Researcher: The target is a TIGR00725 family protein from Cyanobacteriota: MVKIIVGVMGPGEQADSALQASAYRLGQAIAEAGWVLLTGGRNVGVMESASQGARASGGLTVGILPGCSTVNMSSAVDIPIITGLGDARNAINVLSSQVVVALGLGPGTASEIALALKAQKPLILLQPDHPTLAFWQRLSATPLTTADTVDAVIATIAQWVAGGTISPNSPTSH

The starting nanobody, numbered sequentially along its chain, is: DVQLQESGGGLVQAGGSLRLSCAASGSIFSFGIVGWWRQAPGKEREFVARINKKGKTYLADSVKGRFTISIDSAENTLALQMNRLKPEDTAVYYCFAVGGNAYWGQGTQVTVSS

Structure prediction before any mutation:
């Protein structure tokens, strides 16, 4: 059975403690929902916190790594995918996810949001500030999906799964 | 294939209590997350509460201290105890369950009169 893959995107080294706490709770909830966590796999910021959260709840974690080895990989990654593609692996992050959840902002995260919009991936912005939301809304033909809490992210994904926007028996995108 | 059915809604005066139940056609323990959402007329659906397999609960700030979520293992049901109800709690309450797949009930109306 194909599992639902939730891609979690957010800053690495620049993530503050509040953002890391949100990522940790998000990872926990994804694991509790029976979904697979996908991140960029590194041991920093959102990637690390989300992976640790999912592990704490017994979830399966996939890390799409930029380099040629597992150096700087989060210890909470179960399945490393070694790409050697550097930042170009961000396309793999987005395309391999059945839904993308972005929190915080940085150049890498922005690239993943843009790729999700271009690929018409289901996308949730967690706790976006108003200027960030306004910018991305200009690039989307439909109202963007936002969530104020991890609980709202989970419920939104659950609605999409139940409504057929996302299916555990279908491969990736729509 | 899994069906969720809510019950226990109705009309109640402000300050009163109601207990909602949600029955699942399969085992409620097969889901990693079960919970409640609500939707008031003209508003978006709003998260109310959820509980995981370990029994840890999460409640919306608007209902903390007033609502309690629990699973009754003997009855295979999810419950929402709602105390000190306010008119703003008036909504259709939906049960949901997630464990890979996701399911929603048809909803039960709660009306709180002032």
């Amino acid at each position: 059975m194909v599992k639902i893959i939730v891609g979690v995107m957010g800053p690495g080294e620049q993530a503050d403690s509040a953002l890391q706490a949100s990522a940790y709770r998000l990872g926990q909830a994804i694991a509790e929902a029976g979904w697979v966590l996908l991140t960029g796999g590194r041991n920093v910021g959102v990637m690390e916190s989300a992976s640790q959260g999912a592990r704490a709840s017994g979830g399966l974690t996939v890390g799409i790594l930029p380099g040629c080895s597992t150096v700087n990989m989060s210890s909470a990654v179960d399945i490393p995918i070694i790409t050697g593609l550097g930042d170009a692996r961000n396309a793999i992050n987005v395309l391999s996810s059945q839904v993308v959840v972005a929190l915080g902002l940085g150049p890498g995260t922005a690239s993943e949001i843009a790729l999700a919009l271009k690929a018409q991936k289901p996308l949730i912005l967690l706790q976006p500030d108003h200027p960030t939301l306004a910018f991305w809304q200009r690039l989307s033909a439909t109202p963007l999906t936002t969530a104020d809490t991890v609980d709202a992210v989970i419920a939104t994904i659950a609605q999409w799964v139940a409504g057929g926007t996302i299916s555990p028996n279908s491969p990736t995108s729509h | 294939d899994v069906q969720l059915q809510e019950s226990g809604g109705g009309l109640v005066q402000a300050g009163g209590s109601l207990r909602l139940s949600c029955a699942a056609s399969g085992s409620i323990f097969s889901f990693g997350i079960v919970g409640w959402w609500r939707q008031a007329p003209g508003k978006e659906r709003e998260f109310v509460a959820r509980i995981n397999k370990k029994g840890k609960t999460y409640l919306a700030d608007s209902v903390k201290g007033r609502f309690t979520i629990s699973i009754d293992s003997a009855e295979n049901t999810l419950a929402l105890q709602m105390n000190r109800l306010k008119p703003e709690d008036t909504a259709v309450y939906y049960c949901f369950a997630v464990g890979g797949n996701a399911y929603w009930g048809q909803g039960t109306q709660v009306t709180v009169s002032s």

Modeller: None of these binders has been made or assayed; all structures and binding effects are predictions.

Researcher: What does I33T/G99A do to the binder?

Modeller: Predicted binding is much weaker. In the starting design, Ile33 in CDR1 rests against the target's Glu32 and Ala33, while Gly99 in CDR3 grazes that same alanine. The variant has no reliable placement, and either substitution could be responsible. The starting design remains our reference.

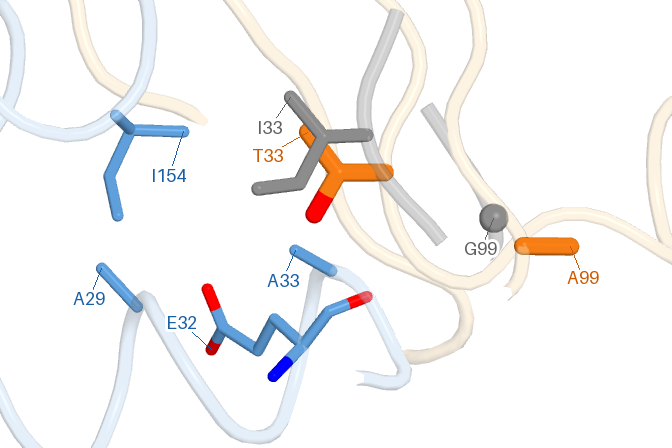
I33T/G99A, with old side chains in gray, new ones in orange, and target Ala29, Glu32, Ala33 and Ile154 in blue. Dashes in these pictures mark polar contacts in a single prediction; only those that persist from model to model count as bonds in the text.

Researcher: What about R50N/A102K?

Modeller: The predicted effect is strongly negative, so neither is kept. Arg50 in CDR2 forms salt bridges with target Glu32 and Asp151, whereas the shorter, neutral asparagine only brushes target Ala155 and Ala158. In CDR3, Ala102 contacts target Ala158 and Val161; lysine keeps the valine contact and hydrogen-bonds to its backbone. The binder also shifts, so the loss cannot be pinned on the salt bridges alone.

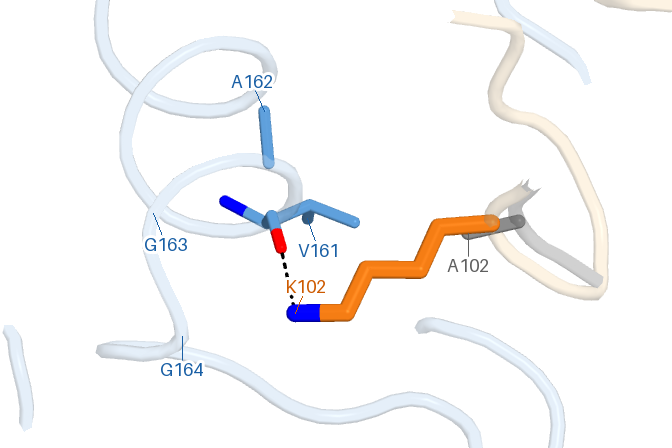
A102K near target Val161, Ala162 and Gly163, with the old binder superimposed on the new pose.

Researcher: How does V98L fare?

Modeller: It gives far weaker predicted binding and is dropped. Val98 in CDR3 sits against target Ala33 and Trp35, but with leucine the binder cannot be placed confidently. Both side chains are hydrophobic, which suggests that size or shape matters here.

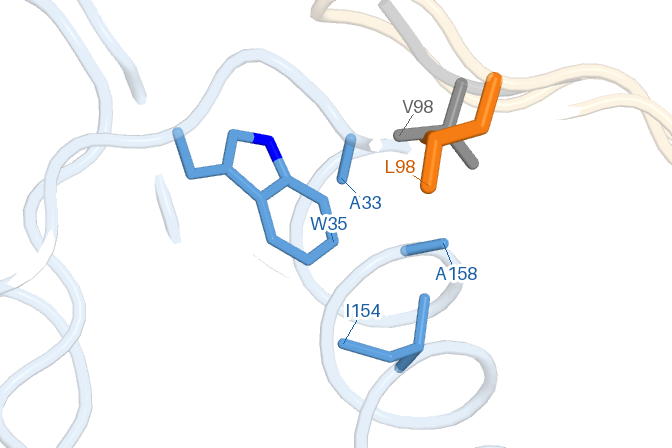
V98L beside target Ala33, Trp35, Ile154 and Ala158.

Researcher: And V98L/G99I?

Modeller: Predicted binding is again far weaker, and the reference stands. Both original residues meet target Ala33, while their bulkier replacements yield no dependable pose. Since V98L is damaging alone, this says little about isoleucine at binder position 99.

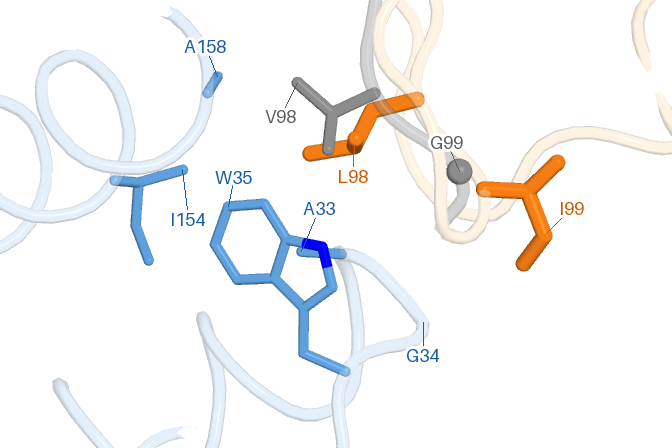
V98L/G99I with target Ala33, Gly34, Trp35, Ile154 and Ala158.

Researcher: What happens with R50E/F96V?

Modeller: Predicted binding is stronger, and this variant becomes the reference. Binder position 50 gives up its salt bridges to target Glu32 and Asp151, and the glutamate lies against target Ala155. At the base of CDR3, Phe96 has no consistent contact, while valine lightly touches target Ala162.

The binder also moves. Its Ile33 leaves target Glu32 and Ala33 for the helical residues Ile154 and Ala158, and its framework Trp37 trades target Ala155 for Ala162. The charge reversal may favor this new seating along the helix, but the two substitutions' contributions cannot be separated.

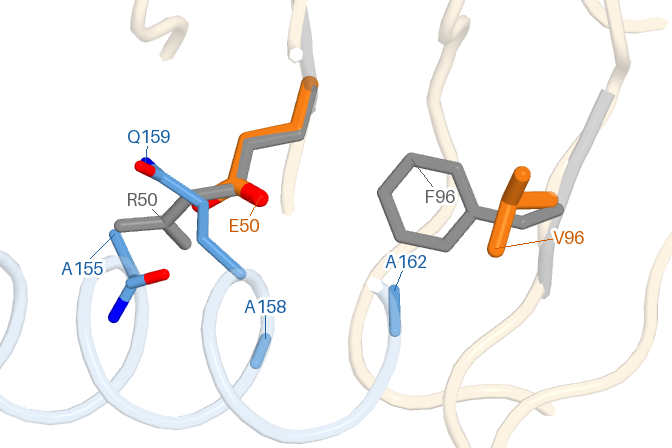
R50E/F96V near target Ala155, Ala158, Gln159 and Ala162, with the old binder superimposed on the new pose.

Researcher: From there, what does I33V/E50K do?

Modeller: The predicted effect is large and negative, so both are discarded. Valine shortens the side chain that meets target Ile154 and Ala158, and lysine reverses the charge beside target Ala155. Either could unsettle the interface, but there is no trustworthy pose to show how.

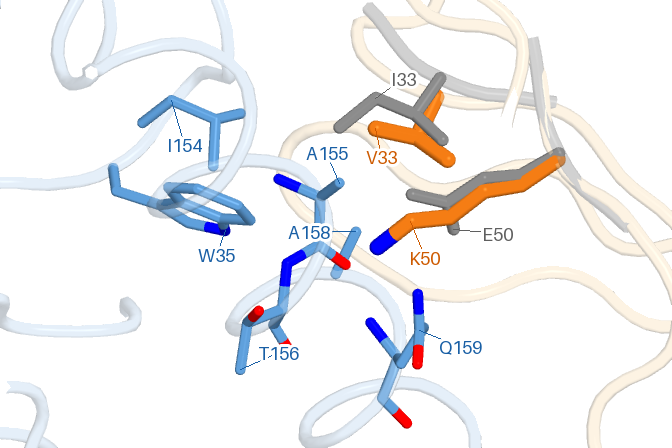
I33V/E50K near target Ile154, Ala155 and Ala158, with the variant superimposed on the earlier pose.

Researcher: And F29D?

Modeller: Predicted binding is essentially unchanged, and the reference keeps Phe29. Neither phenylalanine nor aspartate at this CDR1 position makes a lasting target contact, which probably explains why such different chemistry is tolerated.

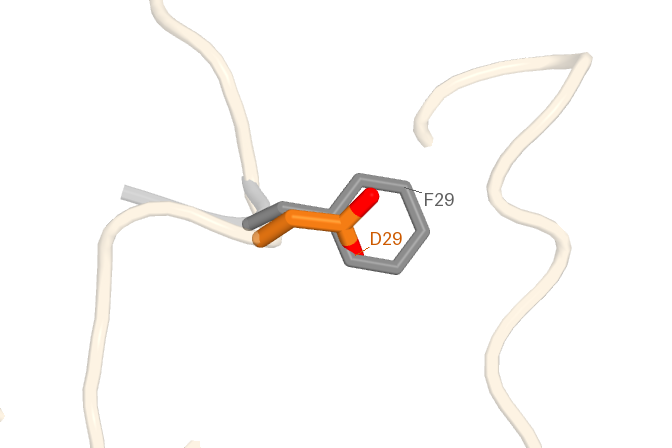
F29D, with no target residue near enough to draw.

Researcher: What comes of G100N/N101R?

Modeller: The predicted effect is positive, and both CDR3 substitutions join the reference. Binder Gly100 uses its backbone to hydrogen-bond with target Ala33 and Trp35. Asparagine instead lies against the target's loop residues Lys3 and Ile4 and hydrogen-bonds to the latter's backbone. Binder Asn101 only skims target Met1, Val2, Val161 and Pro168, whereas arginine settles against Met1.

Elsewhere, the backbone of binder Gly99 now bonds to target Trp35, although binder Lys54 loses a salt bridge to target Asp151. Closer engagement of the target's N-terminal segment plausibly explains the gain, which belongs to the pair.

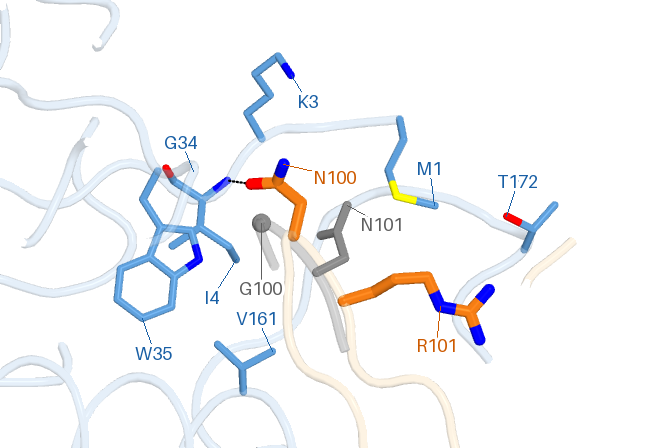
G100N/N101R with target Met1, Lys3, Ile4, Gly34 and Trp35.

Researcher: How about V98R?

Modeller: Predicted binding becomes much weaker, so valine stays. Binder Val98 now nestles against target Ala158 and Val161. A long, charged arginine probably suits that small nonpolar patch poorly, though the variant's placement is too uncertain to read contacts from.

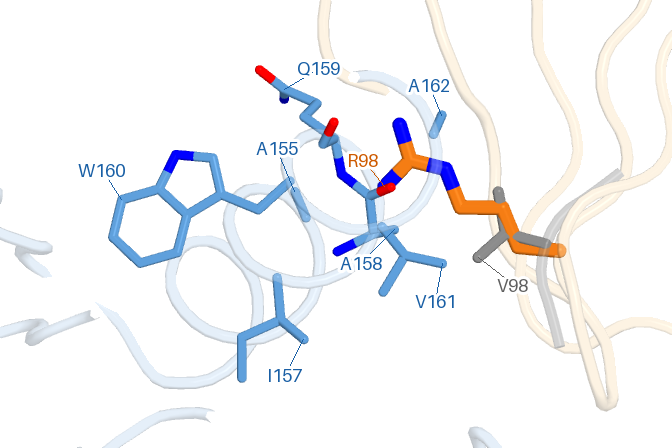
V98R near target Ala158, Val161 and Ala162, with the variant superimposed on the earlier pose.

Researcher: What does E50Q/N100I give?

Modeller: A negative predicted effect, leaving the reference as it is. Glutamine keeps glutamate's contact with target Ala155. Isoleucine meets target Met1 but gives up asparagine's contacts with Lys3 and Ile4, including the hydrogen bond. Losing that polar side chain may be the cost, though removing the charge at binder position 50 could contribute.

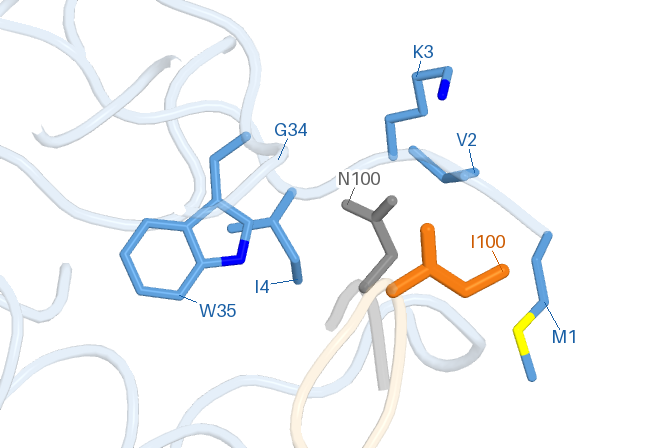
N100I beside target Met1, Val2, Lys3 and Ile4.

Researcher: And Y58W?

Modeller: This makes predicted binding stronger and is carried forward. In CDR2, Tyr58 covers target Asp151, Ala152 and Ala155 and hydrogen-bonds to the Ala152 backbone. Tryptophan covers the same residues without that bond, so its broader ring may fit better over the small alanines. Binder Glu50 also gains a hydrogen bond to target Gln159, and binder Lys54 regains its salt bridge, while binder Ile33 loses contact with target Trp35 and Ile154.

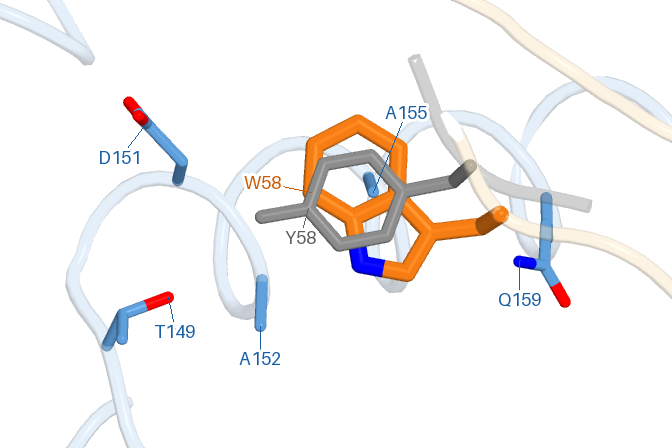
Y58W with target Asp151, Ala152, Ala155 and Gln159.

Researcher: What is the effect of A102E?

Modeller: The predicted effect is sharply negative, and alanine is retained. Binder Ala102 rests on target Ala162, while glutamate meets Val161 in a shifted pose. Binder Asn100 loses its hold on target Lys3 and Ile4, suggesting that the larger, charged side chain displaces CDR3.

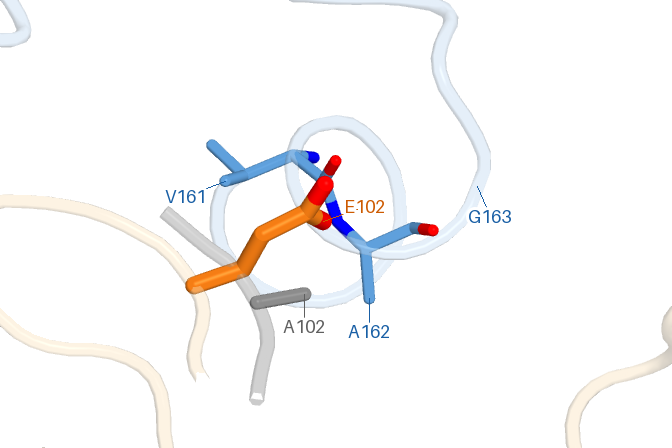
A102E beside target Val161, Ala162 and Gly163.

Researcher: How does K54L/G99V compare?

Modeller: Its predicted binding is weaker, so neither is adopted. In CDR2, leucine cannot form Lys54's salt bridge and only grazes target Asp151. At binder position 99, valine brushes target Ala33 and loses glycine's backbone hydrogen bond to target Trp35, which bonds to binder Asn100 instead. Either loss could matter.

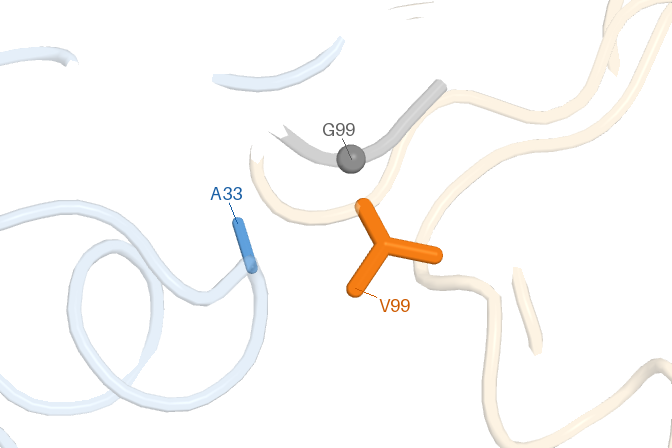
G99V beside target Ala33.

Researcher: What about E50R/N100F?

Modeller: Predicted binding is far weaker, and the reference holds. Arginine replaces the glutamate bonded to target Gln159, and phenylalanine replaces the asparagine bonded to the backbone of target Ile4 and Gly34. No credible pose emerges, so disruption of those bonds is only a possible explanation.

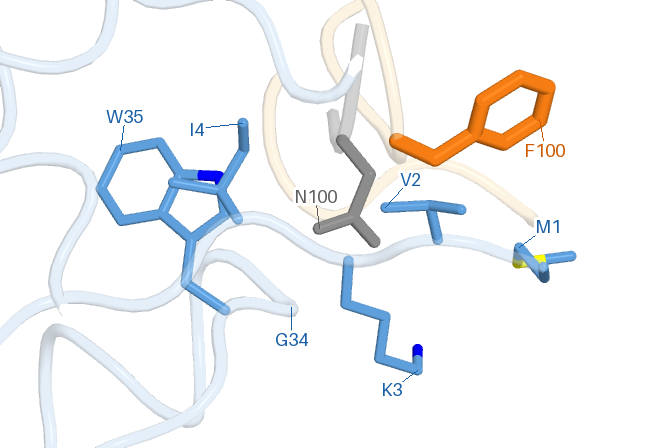
N100F near target Lys3, Ile4, Gly34 and Trp35.

Researcher: And E50T/W58F?

Modeller: The predicted effect is about neutral, and the reference is unchanged. Threonine loses glutamate's contacts with target Ala155 and Gln159, while phenylalanine covers the same helical patch as tryptophan. Binder Lys56 takes over from Lys54 in pairing with target Asp151, and binder Ile33 gains contacts with target Ala33 and Trp35, which may compensate.

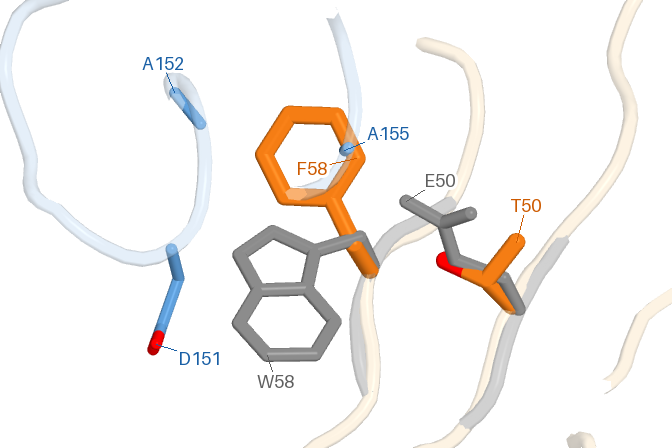
E50T/W58F near target Asp151, Ala152 and Ala155, with the old binder superimposed on the new pose.

Researcher: What does E50V do?

Modeller: It leaves predicted binding weaker, so glutamate stays. Valine keeps neither contact with target Ala155 nor the bond to Gln159. The pose moves, separating binder Ile33 from target Ala158 and binder Lys54 from target Asp151. Because the threonine variant loses the same hydrogen bond without an overall penalty, these wider changes may matter more than that bond.

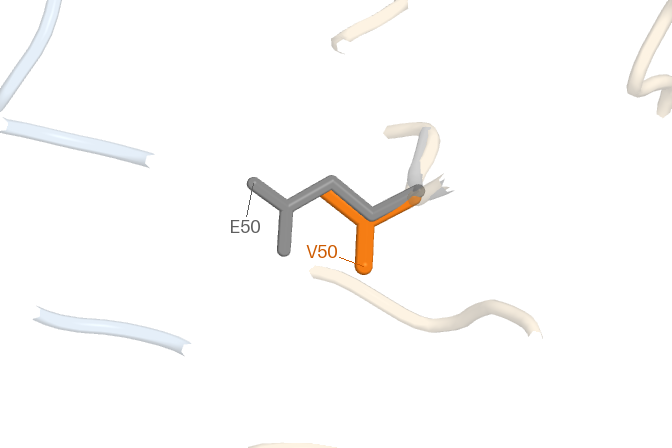
E50V, with the old binder superimposed on the new pose and no target residue near enough to draw.

Researcher: Which design is best overall?

Modeller: The one carrying R50E/Y58W/F96V/G100N/N101R, with a confidently modelled interface and much stronger predicted binding than the start: DVQLQESGGGLVQAGGSLRLSCAASGSIFSFGIVGWWRQAPGKEREFVAEINKKGKTWLADSVKGRFTISIDSAENTLALQMNRLKPEDTAVYYCVAVGNRAYWGQGTQVTVSS

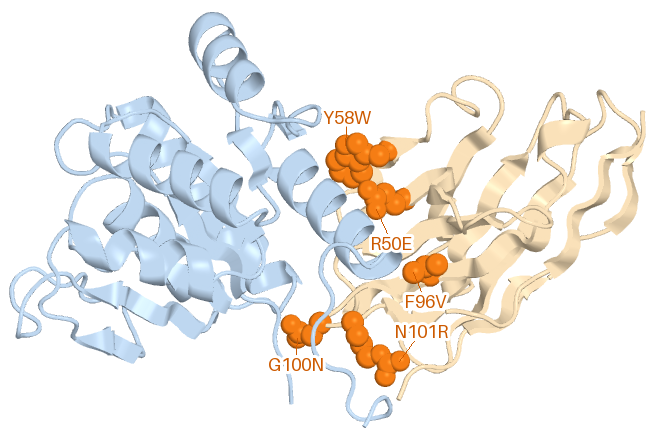
The whole final complex, with the target pale blue, the binder pale orange and side chains that differ from the start as orange spheres.

Researcher: What does this target want from a binder?

Modeller: The predictions favor nonpolar coverage of the target's helical surface from Asp151 to Gly163. On the binder, that means an aromatic ring at 58, with tryptophan preferred to tyrosine, compact Val98 and Ala102, and support from Ile33, Trp37, Phe47 and Trp104.

Polar contacts surround this patch: a binder lysine pairs with target Asp151, binder Asn100 bonds to the target's loop backbone, and binder Gly99 offers its backbone to target Trp35. Glutamate suits binder position 50, although threonine is tolerated alongside Phe58.

The predictions argue against leucine or arginine at binder position 98, glutamate at 102 and valine at 50. Positive charge at 50 in the shifted pose, bulky hydrophobic residues at 100 and replacements for Gly99 also look unfavorable, though that evidence comes only from paired substitutions.